Biochemist: The target is ribosome-binding factor A from the FCB group: MTEHDLPKVKDVIEQTLRERCGDVFELIAVRPDFDQYGDEILVIKAIFNEDRLGAQRTSGLIRHLRPKLAEVGTEAFPIISFIAKSELRDRDLEAFRSY

The starting antibody Fv, numbered sequentially along each chain, is: VH: EVQLVQSGPELKKPGASVKVSCKASGYTFTKYSINWVRQAPGQGLEWMGWINTTTGTPTYADDFKGRFVFSLDTSVSTAYLQISSLKAEDTAVYYCERGLKGENWGQGTLVTVSS VL: DIQVTQSPSSLSASVGDRVTITCITSTDIDGELNWYQQKPGKVPKLLISGGSDLAPGVPSRFSGSGSGTDFTLTISSLQPEDVATYYCLQTYEPPFTFGQGTKVEIK

This is the structural model for those sequences.
């Protein structure tokens, strides 16, 4: 993934998450990284305002997201963590804002 | 309050072109795709395709590859459907809708193609 | 492309009846099926997403069930305001495909 594409990558991730899960996210933090084999990944923390999202709201996210990531020029594999805001301290949330 | 407001009804002759607009408000336009759905009179719903509002990349269902063109003007939060070389069978209501869940629909635009 | 077969094409039932509408897909769609209601002269309205997730404001007499290739919309006690055409939509992979619709009327 090229560095000039990161803003479009973040927008595509946000678009997909909001479309499939609803407009429930306070923060979607995205950071490029590499796995233990040197393959490119995207570390995604999705902080949501409800108590639960339900499995059906998050089903198939990777399958729908990967083609859209390819459209903006990356084959990096997305690793998504869904975190309820109620389970975070303010300092934890602030750390994710600095991604 | 999310709103999708479509342009008014169109009466066209075969061979003409039409451009239907879908103006979005109440949300950040580039954070949701726009889908187009056709409904011919007395018939069911038909997914025509969608456009990625972040990249402008359209995806069309097979029956809508060719004469149907999706486009955007992000400066005015508007999606467009253009149909060229209109045929009588293009007579339908055309809906825009936001995202995959389909919670927000435009009011529909009737396009009538008649000699 | 994923084919979606909806049945029945129409039905007529009495107020209070349990109504069942089915959609069968040509391949396993991992529960990614939505149900819509379209009243005469109105725009479609989402009832159920993801096979079973009731949309906000939809009465609890509506429910969705099923998995794999077989999906069901149930109206536990039909009301006069439920007169509409109902559609399913698979959202598993493009091109997304609607069922042909089920017209529900009161007898």
């Amino acid at each position: 993934m090229t560095e000039h594409d990161l803003p479009k990558v973040k927008d595509v991730i946000e678009q997909t998450l909001r479309e499939r899960c609803g407009d429930v996210f306070e923060l979607i933090a995205v950071r490029p990284d590499f796995d233990q084999y040197g393959d490119e990944i995207l570390v995604i923390k999705a902080i949501f305002n409800e108590d639960r999202l339900g499995a059906q709201r998050t089903s198939g996210l990777i399958r729908h997201l990967r083609p859209k990531l390819a459209e903006v020029g990356t084959e990096a594999f997305p690793i998504i963590s869904f975190i309820a805001k109620s389970e975070l301290r303010d300092r934890d949330l602030e750390a994710f804002r600095s991604y | 309050e999310v709103q999708l407001v479509q342009s008014g009804p169109e009466l066209k002759k075969p061979g003409a072109s039409v451009k239907v607009s879908c103006k979005a408000s109440g949300y950040t336009f580039t954070k949701y795709s726009i889908n187009w759905v056709r409904q011919a009179p007395g018939q069911g719903l038909e997914w025509m395709g969608w456009i990625n509002t972040t990249t402008g990349t359209p995806t069309y269902a097979d029956d809508f590859k060719g004469r149907f063109v999706f486009s955007l003007d992000t400066s005015v939060s508007t999606a467009y459907l253009q149909i060229s070389s209109l045929k009588a069978e293009d007579t339908a209501v055309y809906y825009c809708e936001r995202g995959l869940k389909g919670e927000n629909w435009g009011q529909g635009t009737l396009v009538t193609v008649s000699s | 492309d994923i084919q979606v077969t909806q049945s029945p094409s129409s039905l007529s039932a009495s107020v209070g009846d349990r109504v069942t509408i089915t959609c069968i897909t040509s391949t396993d769609i991992d529960g990614e099926l939505n149900w819509y209601q379209q009243k005469p002269g109105k725009v479609p309205k989402l009832l159920i997403s993801g096979g079973s997730d009731l949309a906000p404001g939809v009465p609890s007499r509506f429910s969705g069930s099923g998995s794999g290739t077989d999906f069901t919309l149930t109206i536990s006690s039909l009301q006069p305001e439920d007169v509409a055409t109902y559609y399913c939509l698979q959202t598993y992979e493009p091109p997304f495909t609607f069922g042909q619709g089920t017209k529900v009327e009161i007898k």

Structural biologist: However plausible they seem, all the structures and binding effects here are computed, not measured.

Biochemist: The first round combines heavy Tyr32Thr with light Tyr92Asn and Phe96Ser. Better, worse or a tie?

Structural biologist: Predicted worse. In the starting design, heavy Tyr32 rests against target Arg18 and Glu19, light Tyr92 lies on target Arg63, and light Phe96 grazes target His64. The variant has no reliable pose. Losing three aromatic rings may remove too much packing surface.

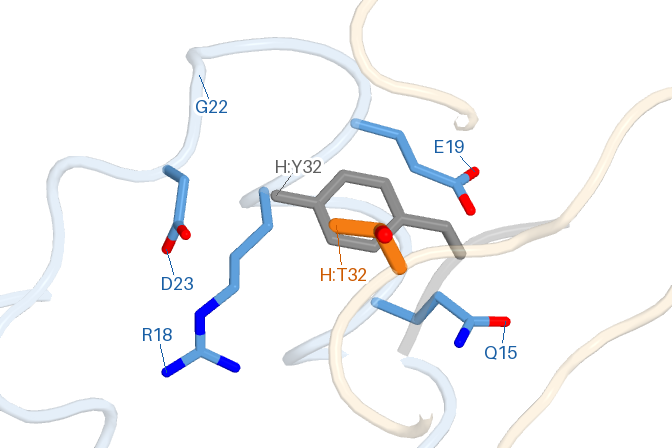
Heavy Tyr32Thr near target Arg18 and Glu19, with old side chains gray, new ones orange and target residues blue. Each close-up shows one of several predicted models, with close polar atoms joined by dashes; the text goes by what most predictions agree on, which may be fewer bonds.

Biochemist: Does binding survive heavy Thr54Asn and Gly99Ser intact?

Structural biologist: No, it is predicted to weaken. Heavy Thr54 in CDR-H2 touches target Asp11 and hydrogen-bonds to Gln15, while heavy Gly99 in CDR-H3 brushes target Glu19. The variant's placement is uncertain, so I can't blame either substitution.

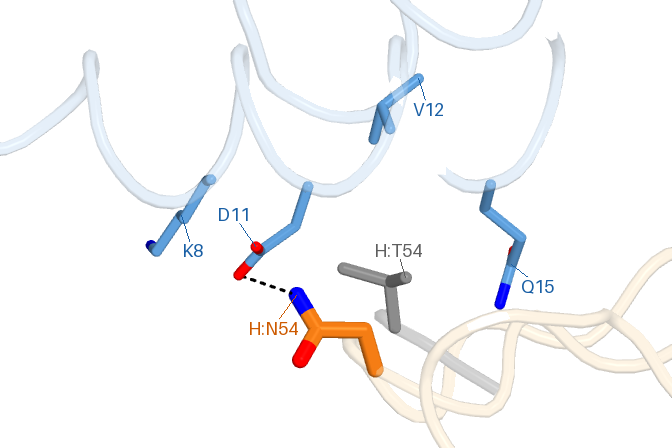
Heavy Thr54Asn near target Asp11, Val12 and Gln15.

Biochemist: With heavy Lys101Gln, is binding increased, decreased or unchanged?

Structural biologist: Increased, in the prediction. This CDR-H3 lysine sits near target Arg57, positive against positive. Neutral glutamine settles against target Glu19 instead. Some neighboring contacts are lost or rearranged, but relief of repulsion probably explains the gain. This becomes the running best.

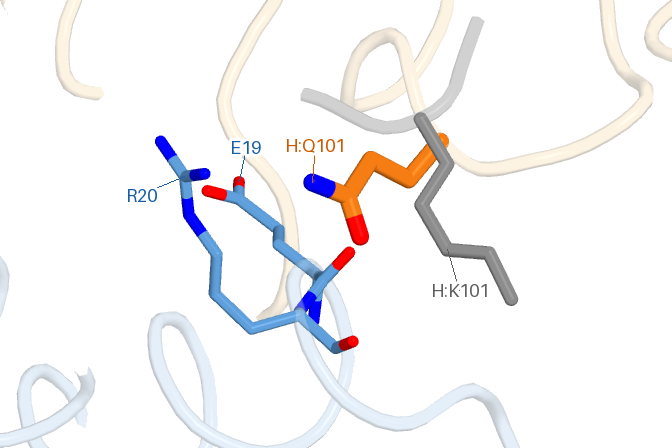
Heavy Lys101Gln near target Glu19 and Arg20.

Biochemist: How would you rate light Glu32Gln with Gly50Leu?

Structural biologist: Far worse, as modelled. Light Glu32 in CDR-L1 forms salt bridges with target Arg20 and Arg63 and a hydrogen bond with His64. Light Gly50 in CDR-L2 only skims target Gln56. No dependable pose emerges. I suspect the lost charge, since glutamine cannot form salt bridges, though leucine may contribute.

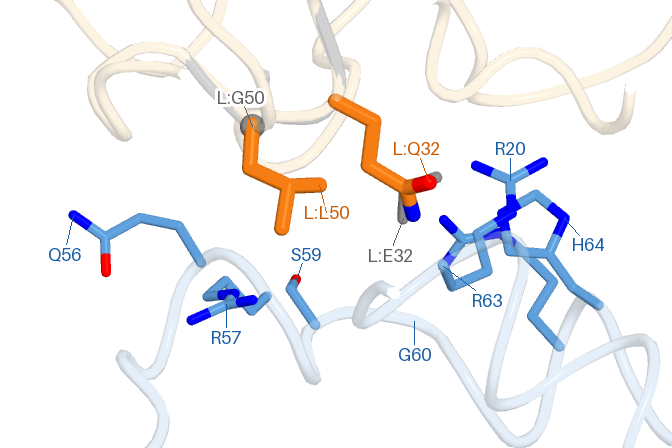
Light Glu32Gln and Gly50Leu, overlaid on the earlier pose, near target Arg20, Gln56, Arg63 and His64.

Biochemist: Does binding hold up with heavy Thr57Arg?

Structural biologist: Yes, it is predicted to stay about the same. Both residues lie against target Glu71 from CDR-H2, and arginine adds a salt bridge. Perhaps the cost of shedding water and fixing a flexible side chain cancels the attraction. The running best keeps threonine.

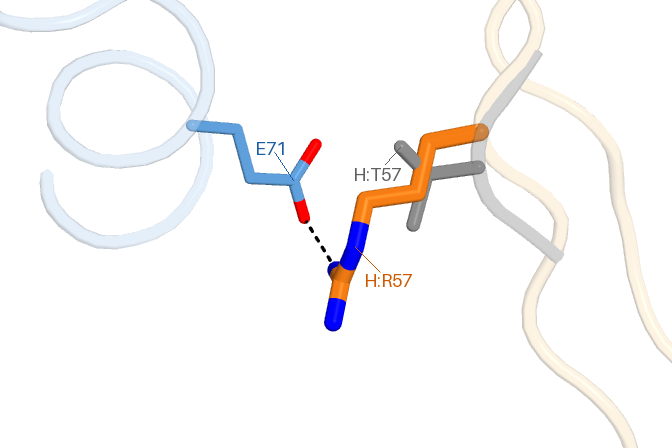
Heavy Thr57Arg beside target Glu71.

Biochemist: What is the effect of heavy Asn52Tyr with light Gly50His?

Structural biologist: Predicted binding is essentially unchanged. Heavy position 52 in CDR-H2 trades a hydrogen bond to target Glu71 for one to Thr16, plus packing on Val12, Gln15 and Lys68. Light His50 reaches target Gln56, Arg57 and the Arg20 backbone. However, heavy Ser33 loses its backbone bond to target Glu19. The rings fit without a net benefit, and neither is kept.

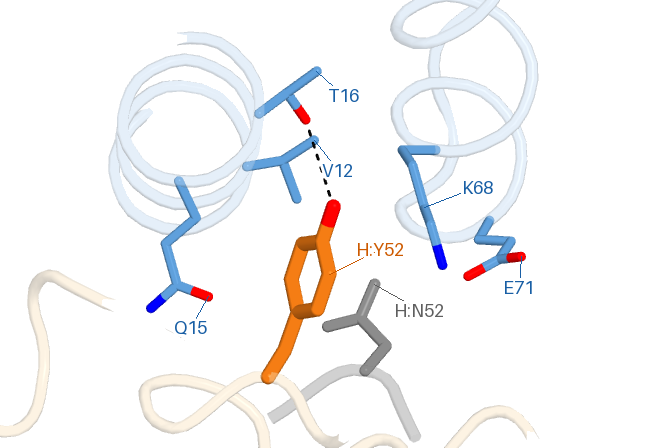
Heavy Asn52Tyr among target Val12, Gln15, Thr16, Lys68 and Glu71.

Biochemist: Heavy Asn52Gln with light Asp53Asn: better, worse or a tie?

Structural biologist: Much worse, by prediction. Heavy Asn52 bonds to target Glu71, and light Asp53 in CDR-L2 rests against target Arg57. The variant cannot be placed with confidence. A longer amide might miss its partner, or removing an acid beside arginine might be costly.

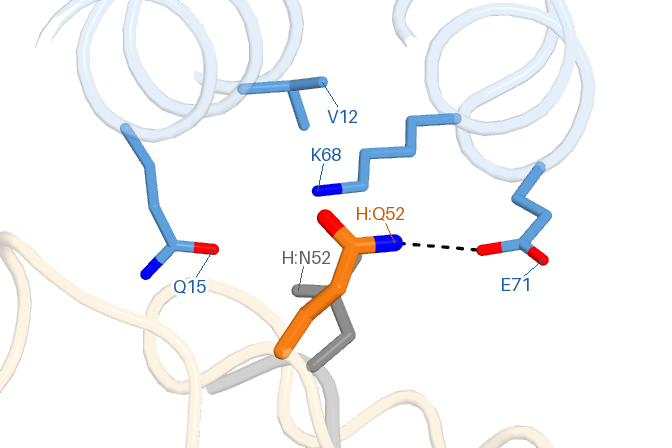
Heavy Asn52Gln near target Gln15, Lys68 and Glu71.

Biochemist: Does binding withstand heavy Thr54Ile and light Thr91Asn?

Structural biologist: Yes, and it is predicted to improve. Heavy Thr54 now touches target Val12, while isoleucine also covers Asp11 and Gln15. In CDR-L3, light position 91 keeps its backbone bond to target Arg20 but loses its side-chain bond. Heavy Thr55 gains a bond to target Glu71. Broader nonpolar packing is a plausible cause, though it isn't isolated. Both substitutions join the running best.

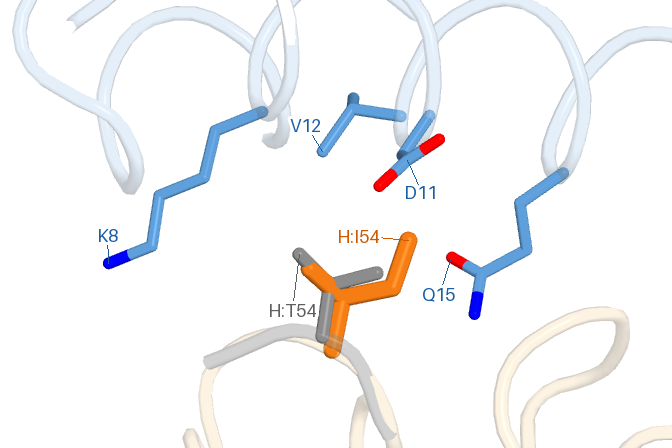
Heavy Thr54Ile against target Asp11, Val12 and Gln15.

Biochemist: How would you classify the effect of heavy Tyr32Asn with Gly99His?

Structural biologist: Computed binding decreases. In CDR-H1, heavy Asn32 gives up tyrosine's packing on target Arg18 and hardly reaches Gln15 and Glu19. Heavy His99, like glycine, only brushes target Glu19. Backbone bonds from heavy Ser33 and light Asn91 also disappear. The smaller amide seems a poor replacement for a ring against arginine.

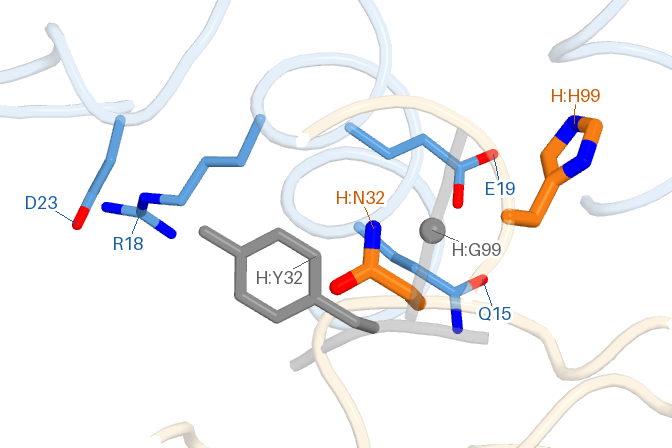
Heavy Tyr32Asn and Gly99His near target Gln15, Arg18 and Glu19.

Biochemist: Where does heavy Thr30Ile with Ser33Ala rank?

Structural biologist: Far worse in the prediction. Both CDR-H1 positions keep their backbone bonds, to target Gln15 and Glu19 respectively, but alanine lacks the hydroxyl that also binds Glu19. Heavy Asn52 and Thr55 lose their bonds to target Gln15 and Glu71, suggesting that the disturbance spreads into CDR-H2.

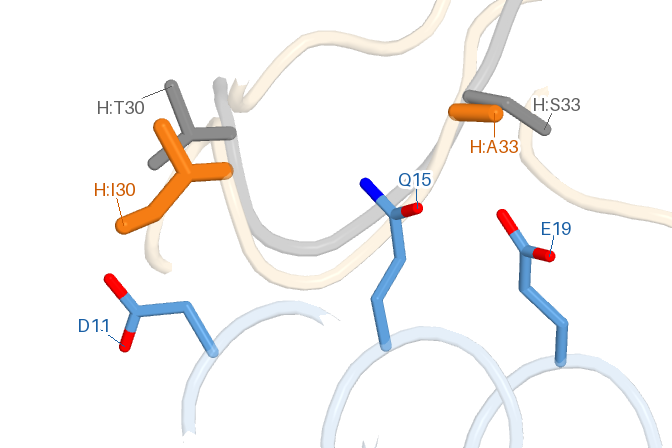
Heavy Ser33Ala and Thr30Ile near target Asp11, Gln15 and Glu19.

Biochemist: Does binding come through heavy Tyr32Asn and Thr55Ser intact?

Structural biologist: No, the prediction is weaker. Heavy Ser55 preserves the bond to target Glu71, but heavy Asn32 again leaves target Arg18 uncovered. Heavy Ser33 and light Asn91 each lose a bond too. Tyrosine's removal recurs in these setbacks, which implicates it without isolating it.

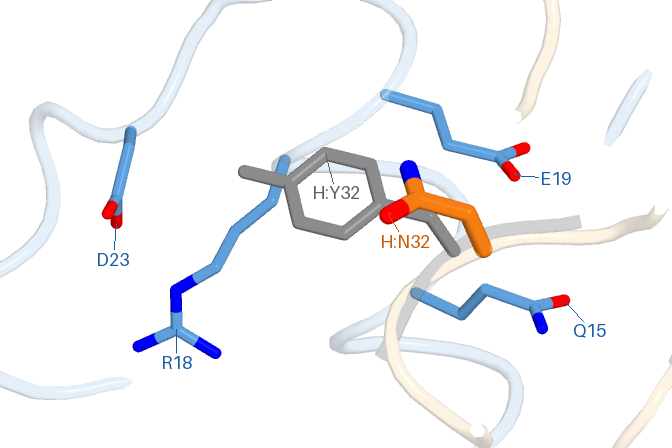
Heavy Tyr32Asn near target Gln15, Arg18 and Glu19.

Biochemist: Heavy Ser33Leu alone: increased, decreased or unchanged?

Structural biologist: Predicted binding is sharply decreased. Leucine leans on target Glu19 but loses both of serine's hydrogen bonds to it. The bonds from heavy Asn52 and Thr55 vanish again. In this setting, serine appears to support a polar network that packing doesn't replace.

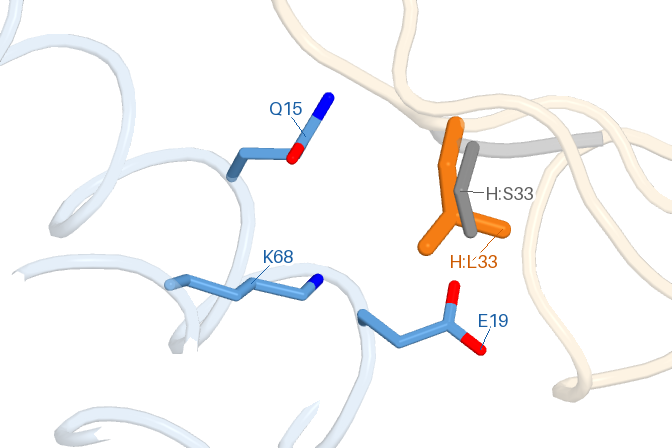
Heavy Ser33Leu near target Gln15, Glu19 and Lys68.

Biochemist: What is the verdict on heavy Thr57Arg with Leu100Asp?

Structural biologist: Predicted better. Heavy Arg57 bridges to target Glu71, which loses its bonds from heavy Asn52 and Thr55. In CDR-H3, heavy Asp100 abandons leucine's packing on target Arg20 and only grazes Glu19. The arginine alone tied on an earlier background, so aspartate may help, perhaps through attraction to nearby target arginines. Its direct contacts don't explain the gain. Both enter the running best.

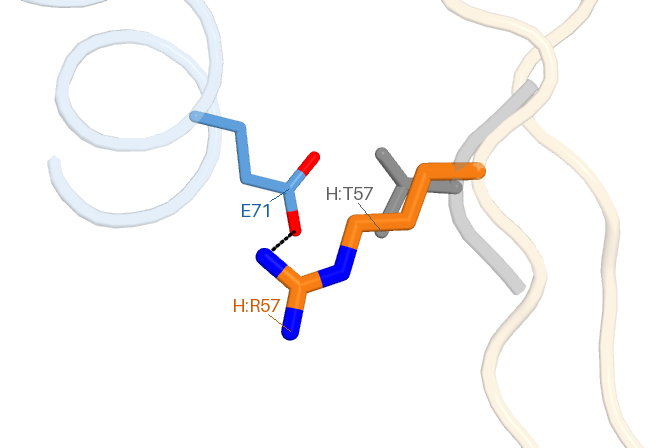
Heavy Thr57Arg next to target Glu71.

Biochemist: Does binding survive heavy Asp100Arg with light Asp53Glu?

Structural biologist: No, it is predicted to weaken greatly. Heavy Arg100 gains packing on target Glu19 and Gly22 but brings positive charge close to target Arg57. Light Glu53 presses more closely on that arginine than aspartate does. Heavy Gln101 loses its bond to the target Glu19 backbone. Repulsion is my leading explanation, echoing heavy Lys101.

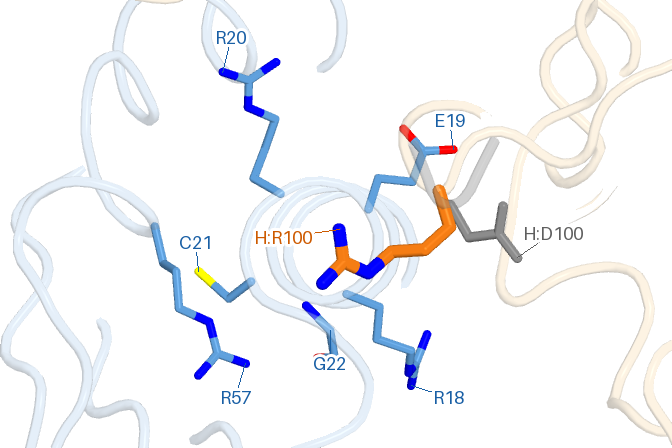
Heavy Asp100Arg near target Glu19, Gly22 and Arg57.

Biochemist: Which way does heavy Asn52Asp move binding?

Structural biologist: Steeply down, as computed. Asparagine here hydrogen-bonds to target Gln15, and the variant has no trustworthy pose. Aspartate is nearly the same shape, but cannot donate a hydrogen bond and would put negative charge near target Glu71. Either could explain the drop.

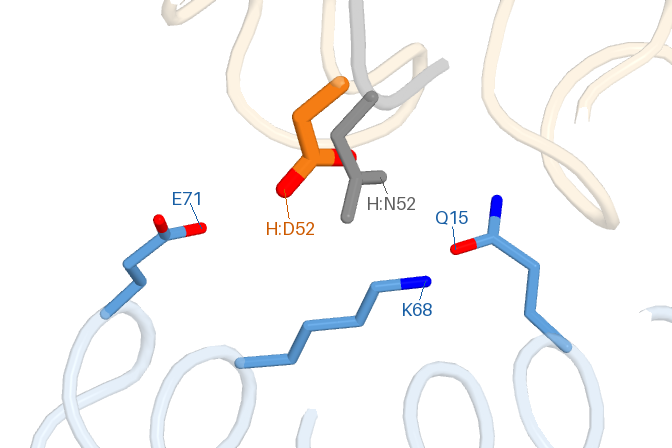
Heavy Asn52Asp, overlaid on the earlier pose, near target Gln15, Lys68 and Glu71.

Biochemist: Heavy Tyr32His and Ile54Phe with light Asp30His: better, worse or a tie?

Structural biologist: Predicted far worse. Heavy Tyr32 covers target Arg18 and Glu19, heavy Ile54 fits against target Lys8, Asp11, Val12 and Gln15, and light Asp30 in CDR-L1 bonds to target Ser59. With all three sites altered and the new pose unresolved, the cause stays open.

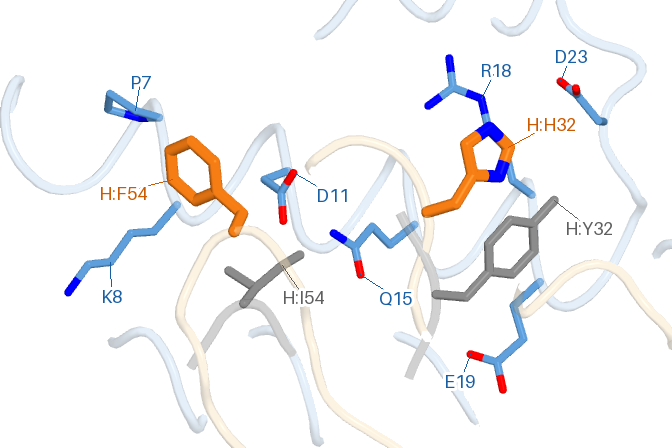
Heavy Ile54Phe and Tyr32His near target Lys8, Asp11, Gln15, Arg18 and Glu19.

Biochemist: Does binding stay intact with heavy Ser33Leu plus light Gly50Tyr and Gly51Ala?

Structural biologist: Yes, and the prediction improves. Where glycine only skims target Gln56, light Tyr50 packs against Arg20, Gln56 and Arg57 and hydrogen-bonds to both the backbone and side chain of Arg20. Light Ala51 makes no lasting contact. Light Ser49 gains a hydrogen bond and light Asp53 a salt bridge to target Arg57, while light Asp30 releases target Ser59.

Heavy Leu33 again forfeits serine's bonds to target Glu19. Since it hurt alone earlier, the light-chain gains may outweigh its cost, or the changed background may tolerate it. All three join the running best.

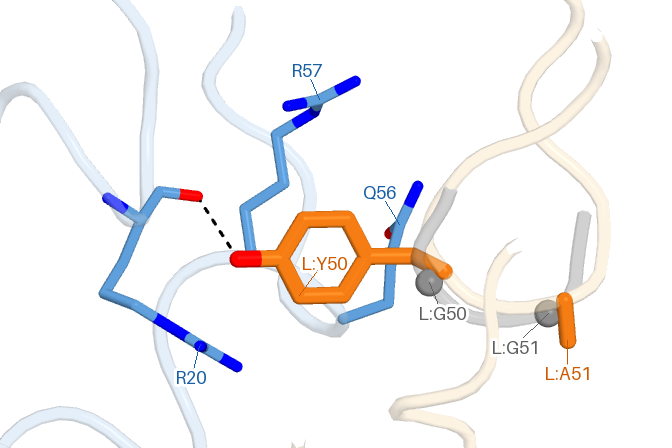
Light Gly50Tyr and Gly51Ala near target Arg20, Gln56 and Arg57.

Biochemist: Which design is best overall?

Structural biologist: That one, which has a confidently modelled interface and is predicted to bind far better than the start. It carries heavy Ser33Leu, Thr54Ile, Thr57Arg, Leu100Asp and Lys101Gln, with light Gly50Tyr, Gly51Ala and Thr91Asn.

Its sequence is: VH: EVQLVQSGPELKKPGASVKVSCKASGYTFTKYLINWVRQAPGQGLEWMGWINTITGRPTYADDFKGRFVFSLDTSVSTAYLQISSLKAEDTAVYYCERGDQGENWGQGTLVTVSS VL: DIQVTQSPSSLSASVGDRVTITCITSTDIDGELNWYQQKPGKVPKLLISYASDLAPGVPSRFSGSGSGTDFTLTISSLQPEDVATYYCLQNYEPPFTFGQGTKVEIK

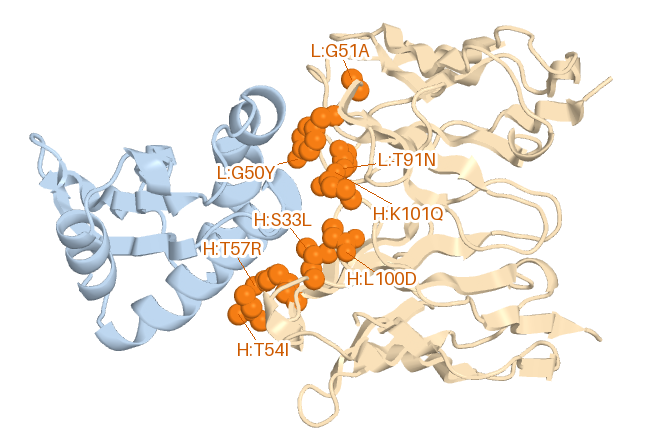
The whole final complex, with the target pale blue, the binder pale orange and side chains that differ from the start as orange spheres.

Biochemist: So what does this target want from a binder?

Structural biologist: Around target Arg20, Arg57 and Arg63, the predictions favor acids and aromatic rings. Light Glu32 and Asp53 supply salt bridges, and light Tyr50 and Tyr92 offer flat surfaces for the arginines to lie against.

Along the target helix from Lys8 to Glu19, they favor a branched nonpolar residue at heavy 54, tyrosine at heavy 32, and neutral hydrogen-bonding groups at heavy 52 and 53 for target Gln15. Heavy Arg57 suits target Glu71, though it brings no gain alone. Many of these preferences rest on combined substitutions, so they remain inferences.

The predictions argue against positive charge at heavy 100 or 101, aspartate at heavy 52, and probably against neutralizing light Glu32 or Asp53. They also discourage removing the hydroxyl of heavy Ser33 without compensating contacts elsewhere.